Recognition of a bacterial SGNH esterase domain by a minibinder

The target is a bacterial protein containing an SGNH hydrolase-type esterase domain. Its site comprises a beta strand available for backbone pairing, a neighbouring helix with both nonpolar and basic side chains, and the loops and helical segments around them.

Target sequence: MLSLPGVLEREKPALLILCHGGNDLLRRLDRQQTANNIRAMIRIARERGIGVILIAVPSPGLALSPAPFYREIAAEMKIPLEEEALTGVLSDGSLRSDYIHPNAAGYRRLALSISALLKEKGAVE

Starting sequence of the 77-residue binder: QKKKIKRILRIQQIKGPIDEEDLKAKLKQFGKDLLEFLGIDVDKSKAVVKETEVEVTAEDENGNVIYNIKQYFQFEN

In silico complex, binder last:
Amino acid sequence: MLSLPGVLEREKPALLILCHGGNDLLRRLDRQQTANNIRAMIRIARERGIGVILIAVPSPGLALSPAPFYREIAAEMKIPLEEEALTGVLSDGSLRSDYIHPNAAGYRRLALSISALLKEKGAVE
Amino acid sequence: QKKKIKRILRIQQIKGPIDEEDLKAKLKQFGKDLLEFLGIDVDKSKAVVKETEVEVTAEDENGNVIYNIKQYFQFEN
């Protein structure tokens, strides 16, 4: 398993798109620990000059909705958040192959949403 | 040609069990779709698929790299 610092040092990206916490939420692990792990990942990237975009993962409940800590983290750390796209995909049976995995159409919908966010934040021209 | 970002890294945890080859194919197409939606002229694209990563590189007509999207994933069972 590659550590995040090691991957970042090797790849030297300009931008990290971080989609994390889905397994923790499915296992109903401590949400504060999950959120703190995500904060640490963002700090590791930012201290290396790497921009970060966070993708909110839905949490279980009566209806899927993004876990609230993604919005808190994004506001606190002043990074862009794609809050709704993954929840929308996983809430739509035509866009998923199972309750936690998008199908091909779902991944295309994610690509559309992420590209729109990148354009909005001036990451491409 | 005007660009701000040339290399994007996407990191995702993948909950298993899952058909790994099917997932890799989806991630390959995701990278290509992302480039398409960004409006990147991808006259040529190349994809590298490995055990825990999928990389899509967009090139101009001369073979110069315009954008690179690398996706790391870790399977969990």

All structures and binding outcomes described here are computed, and none comes from an experiment.

The binder's first strand pairs with the target strand running from Leu15 to Cys19. Its helix lies against the target helix that carries Tyr107, Arg108 and Ala111, and its third strand reaches target Glu11, Asn23 and Arg27. Each design is made from the running best, initially the starting binder, and compared with it. Substitutions carry forward only when a design becomes the new running best.

K4H+P17Q is predicted to weaken binding greatly. Binder Lys4 has no lasting contact with the target, and Pro17, in a binder loop, only grazes target His101. The variant has no reliable bound model, and such sparse contacts explain neither the loss nor which substitution causes it.

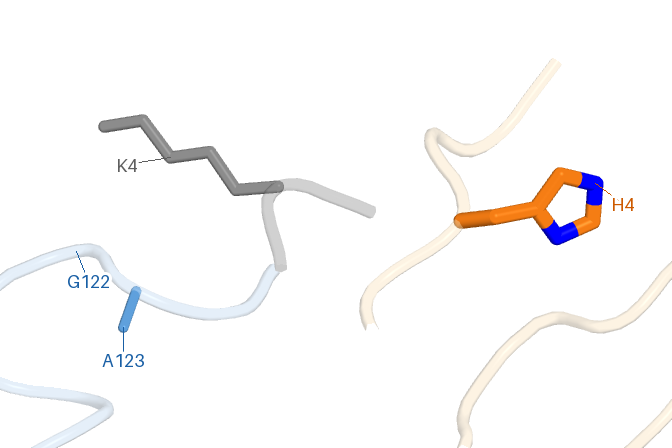
K4H beside target Gly122 and Ala123, with the old side chain in gray, the new one in orange and target residues in blue. The close-ups each come from a single predicted structure, whose polar contacts are dashed; only those that persist from model to model count as bonds in the text.

With I11G, predicted affinity decreases sharply. Binder Ile11 rests against target Leu16 and forms backbone hydrogen bonds with Ile17 and Cys19, whereas the glycine variant cannot be placed with confidence. Glycine removes the nonpolar side chain and makes the backbone more flexible, and both changes probably undermine strand pairing.

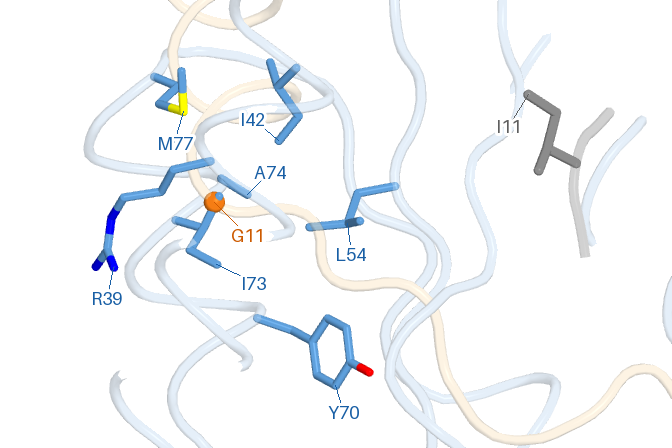
I11G, shown with target residues including Ile42, Leu54, Tyr70 and Ile73.

Q12G+Y72Q is predicted to be highly damaging. Binder Gln12 brushes target Cys19 and Tyr107, while Tyr72, on the third strand, lies against target Leu2, Val7 and Glu11 and hydrogen bonds to Arg10 and Glu11. No dependable complex emerges for the variant. A looser pairing strand, the missing aromatic ring or both could be responsible.

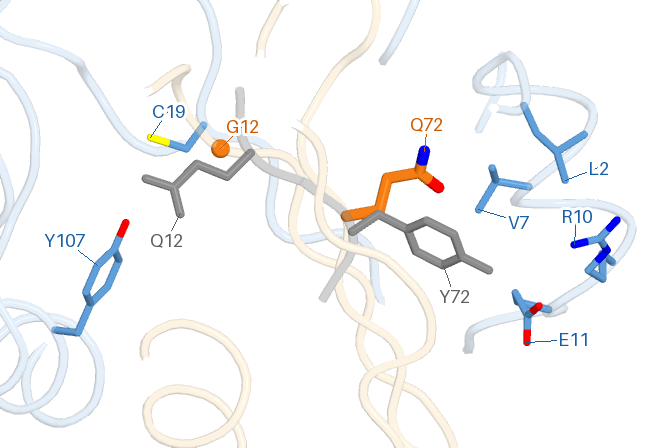
Q12G+Y72Q with target Leu2, Val7, Arg10, Glu11, Cys19 and Tyr107.

Predicted binding is much weaker with P17T, and the binder's placement becomes uncertain. The faint contact of Pro17 with target His101 hardly accounts for this. Since both threonine and glutamine here occur in poorly performing designs, proline may serve to restrain the binder's loop.

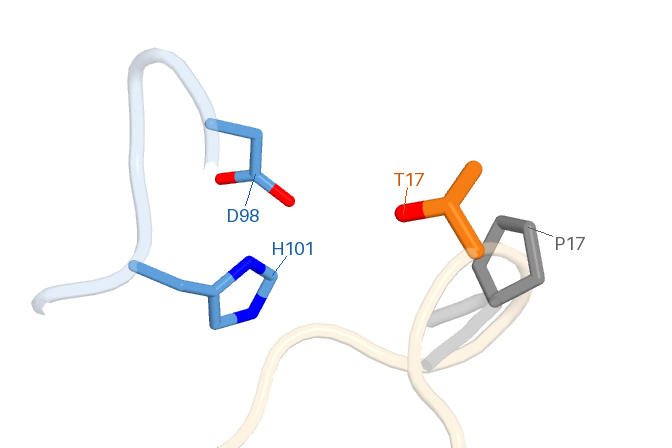
P17T near target Asp98 and His101.

I18M is predicted to weaken binding severely. Ile18, in the same binder loop, leans on target His101, and the methionine variant yields no trustworthy arrangement. Methionine is also nonpolar, though unbranched and more flexible, so the contact alone does not explain so large an effect.

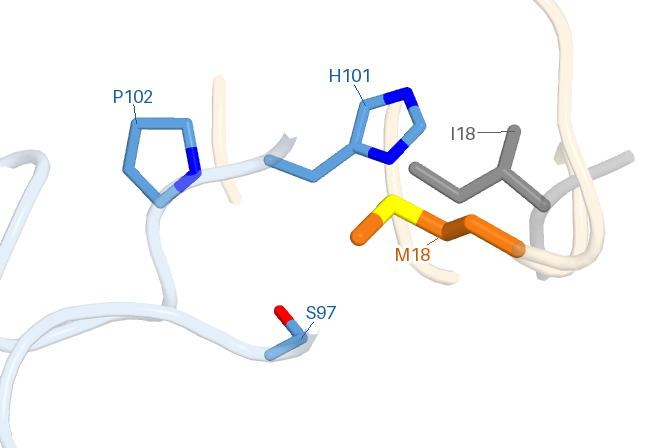
I18M near target Ser97, His101 and Pro102.

For Q71A+E76F, both on the third strand, predicted affinity decreases. Binder Glu76 gives up a side-chain hydrogen bond to target Asn23 and a salt bridge to Arg27. Phe76 instead settles against target residues including Leu26, Val57 and Ile100, and binder Ala71 gains contact with target Ile17. However, the binder shifts, breaking the backbone pairing of its Arg7 with target Ala14 and the contact of its Ile8 with Leu15. The new packing apparently does not repay these losses.

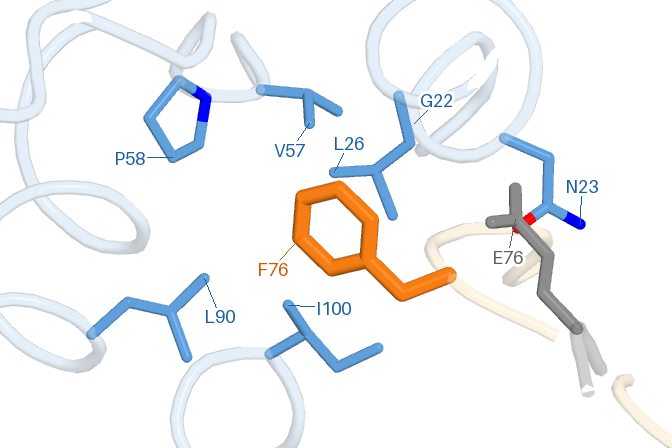
E76F among target residues including Asn23, Leu26, Val57, Leu90 and Ile100.

Q13P is predicted to be severely damaging. Binder Gln13 touches and hydrogen bonds to target His20, just beyond the paired strands, and the proline variant has no well-defined bound position. Proline lacks both the polar side chain and a backbone amide hydrogen, and it probably distorts the strand.

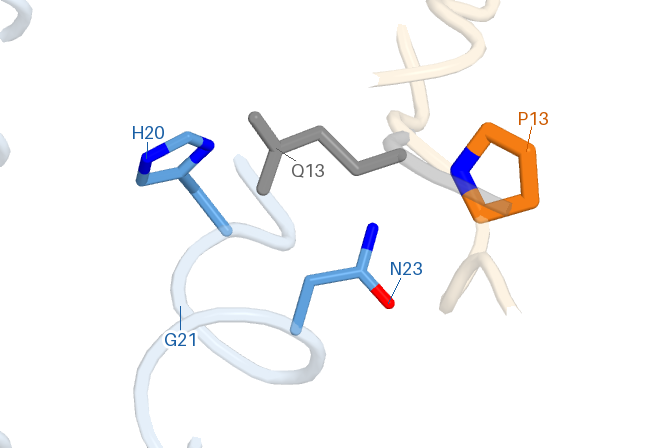
Q13P beside target His20, Gly21 and Asn23.

With D33K, predicted binding is far weaker. Asp33, on the binder helix, forms a salt bridge with target Arg108. The variant cannot be modelled reliably in the site, but repulsion between lysine and arginine is a reasonable inference.

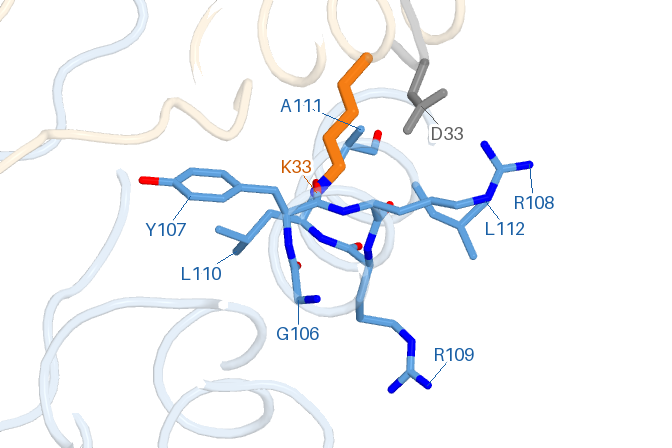
D33K beside the target segment from Gly106 to Leu112, including Arg108.

K15E+D33N is predicted to weaken binding greatly. Binder Lys15 lies against target Ile100, close to the like charge of Arg27, so glutamate might seem a good match. Asparagine at position 33, however, cannot keep the salt bridge to target Arg108. No credible complex results, and the two effects cannot be separated.

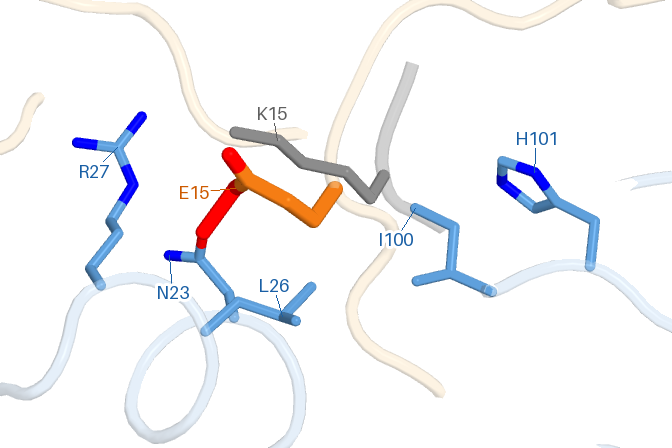
K15E with target Asn23, Leu26, Arg27, Ile100 and His101.

Predicted affinity decreases steeply with F30V. The ring of binder Phe30 spans target Tyr107, Leu110, Ala111 and Ile114, where the two helices meet. Valine is probably too short to cover this nonpolar patch, and the variant finds no convincing placement.

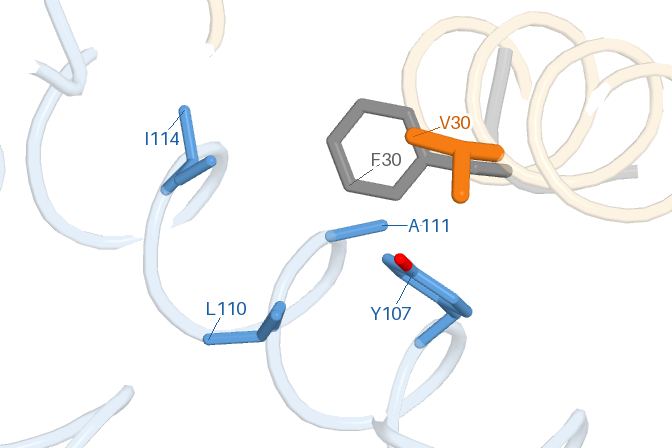
F30V facing target Tyr107, Leu110, Ala111 and Ile114.

E55D+E76F is predicted to be damaging. Asp55, on the binder's second strand, gains contact with target Met1, but the binder shifts and Phe76 has no steady partner. Binder Lys70 also loses its salt bridge to target Glu11. Both Phe76 designs forfeit the salt bridge to target Arg27, a plausible shared cause, although neither isolates the substitution.

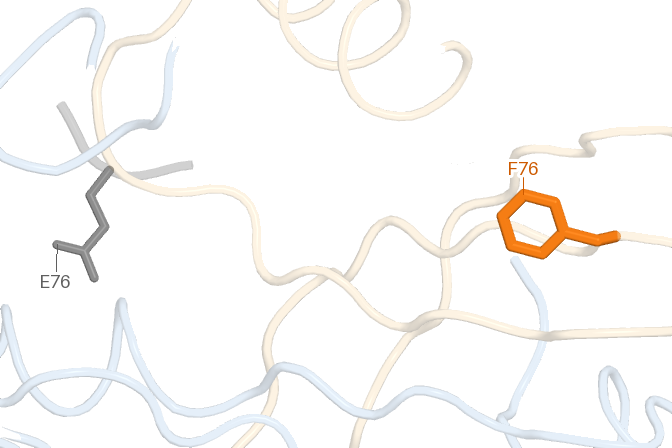
E76F, with no target residue near enough to be drawn.

With E36D+E76K, predicted binding is much weaker, and the bound arrangement is unresolved. Binder Glu36 and Glu76 originally form salt bridges with target Arg108 and Arg27, respectively. Aspartate shortens the reach toward one arginine and lysine brings positive charge toward the other, so either may contribute.

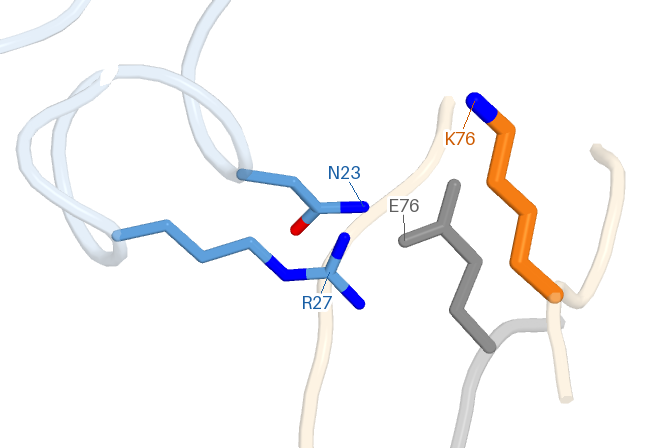
E76K near target Asn23 and Arg27.

R10I is predicted to strengthen binding, and this design becomes the running best. Both side chains at binder position 10 contact target Ile17, but isoleucine offers a wholly nonpolar surface and favors strand geometry. Nearby, binder Ile11 gains contact with target Leu18, and binder Gln13 pairs its backbone with Cys19. Longer strand pairing plausibly outweighs the contacts lost between binder Leu9 and target Val7 and between binder Lys70 and target Glu11.

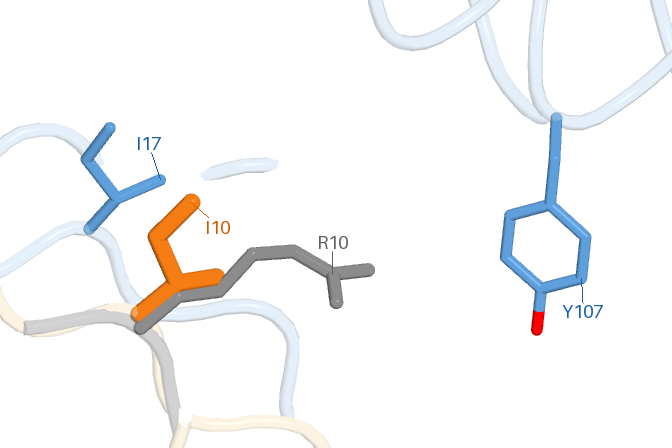
R10I with target Ile17 and Tyr107.

I18H, added to the R10I binder, is predicted to be tolerated but brings no gain. Histidine loses the loop's contact with target His101, while binder Gln13 gains hydrogen bonds to the backbone of target Gly21 and Gly22. The Ile18 contact thus appears dispensable here. The contrast with I18M could reflect either the side chain or the changed background.

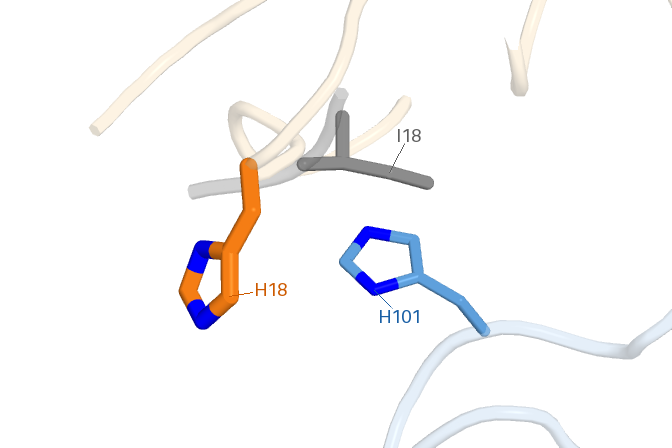
I18H near target His101.

Predicted affinity is essentially unchanged by L27I. Leucine and isoleucine at this position in the binder helix both rest on target Tyr107, which seems to accept either nonpolar shape. The substitution is not kept.

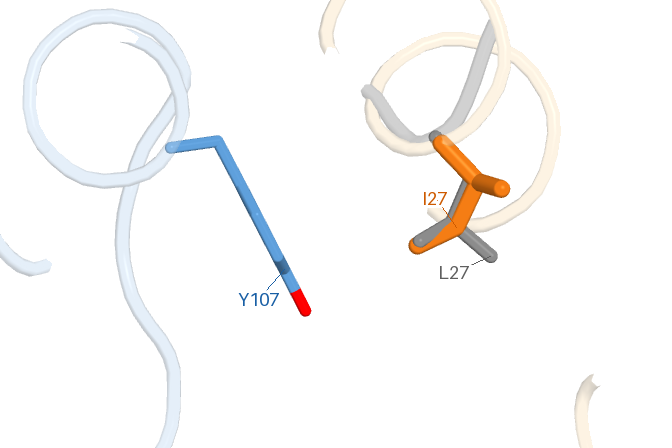
L27I beside target Tyr107.

D33Q is predicted to be tolerated, leaving the running best as it is. Glutamine still lies against target Arg108, although the salt bridges to that arginine from binder positions 33 and 36 both disappear. With Ile10 present, a neutral polar residue seems sufficient. The designs containing Lys33 and Asn33 lack Ile10, so they are not directly comparable.

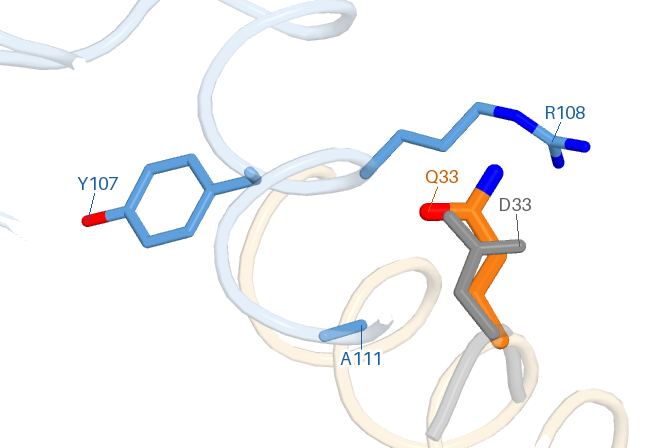
D33Q with target Tyr107, Arg108 and Ala111.

With Q29K+F37A, predicted binding stays about the same, and neither substitution is retained. Binder Phe37 covers target Arg108, Ala111 and Leu112, whereas Ala37 makes only backbone hydrogen bonds, to target Ser115 and Lys119. Binder position 29, previously without a steady contact, now places positive charge near Arg108. The ring at position 37 appears less important than that at position 30.

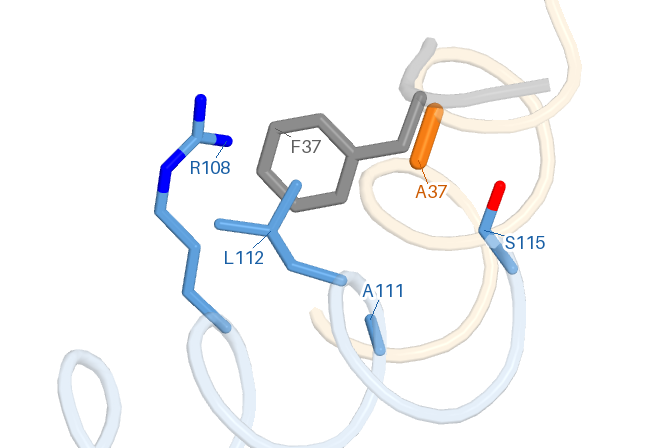
F37A facing target Arg108, Ala111, Leu112 and Ser115.

K15E+F37A is predicted to be tolerated without benefit, so R10I alone remains the running best. Binder Glu15 keeps the contact with target Ile100 and the backbone hydrogen bond to His101, while exchanging Asp24 for Leu26 as a neighbour. Ala37 again loses the ring's packing. Glutamate at position 15 is therefore acceptable in this setting, despite the result for K15E+D33N.

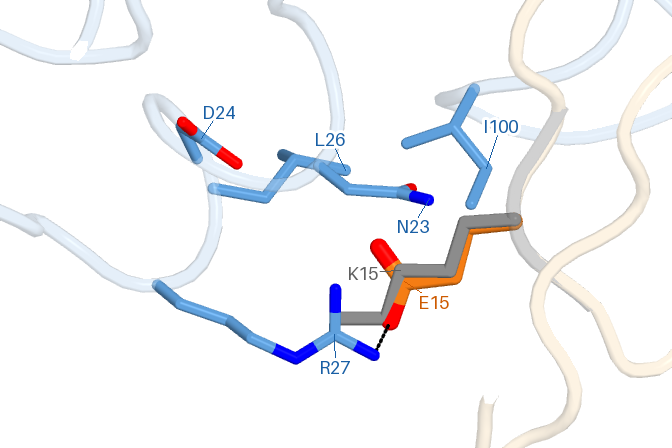
K15E with target Asn23, Asp24, Leu26, Arg27 and Ile100.

K6F+K15A is predicted to be advantageous and becomes the running best. Binder Lys6 has no steady partner, whereas Phe6 reaches the nonpolar target Val124. At the strand's other end, Ala15 gives up contact with target Asp24 and Ile100 but retains the backbone hydrogen bond to His101. Binder Gln13 gains hydrogen bonds to the backbone of target Gly21, Gly22 and Asn23. The benefit may come from the added ring, the removal of a bulky charged side chain at position 15, or both.

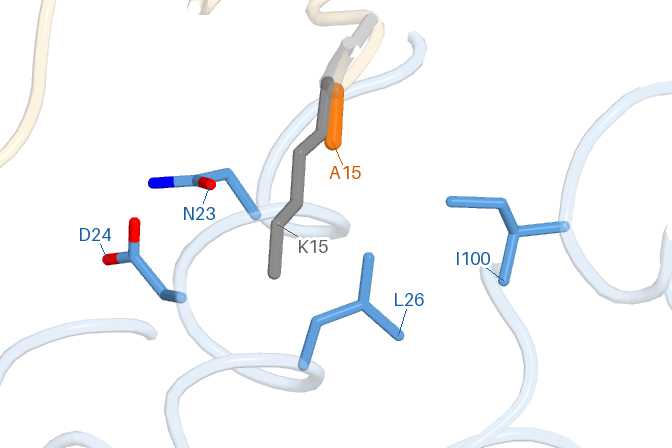
K15A near target Asn23, Asp24, Leu26 and Ile100.

The best design overall is K6F+R10I+K15A, with every substitution on the first strand. Its predicted binding is far stronger than that of the starting binder, and its interface is modelled with confidence.

Final sequence: QKKKIFRILIIQQIAGPIDEEDLKAKLKQFGKDLLEFLGIDVDKSKAVVKETEVEVTAEDENGNVIYNIKQYFQFEN

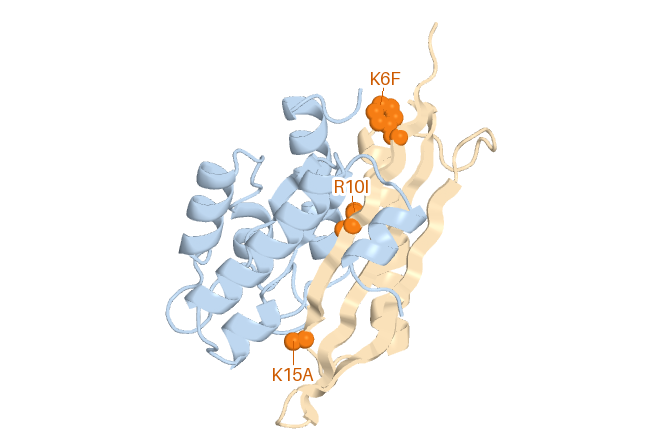
The whole final complex, with the target in pale blue, the binder in pale orange and the K6F, R10I and K15A side chains as orange spheres.

For this target, the predictions favor a regular binder strand, from Arg7 to Gln13, paired with the target backbone from Ala14 to Cys19. Binder positions 8 to 11 suit nonpolar side chains, with isoleucine preferred over arginine at position 10. Gln13 supplies hydrogen bonds where the target strand ends, and an aromatic residue at position 6 is favored in combination with a small one at position 15. Glycine and proline within the paired segment are best avoided.

On the binder helix, the predictions favor a large aromatic side chain at position 30, flanked by nonpolar residues at 27 and 34, against the target surface from Tyr107 to Ile114. Position 33 suits aspartate or, alongside Ile10, glutamine, while lysine facing target Arg108 is disfavored. Keeping Pro17 in the loop is favored, as is, less certainly, Glu76. Binder positions 15, 18 and 37 accept some variation in designs carrying Ile10, which suggests that a well-paired strand makes the edges of the interface more forgiving.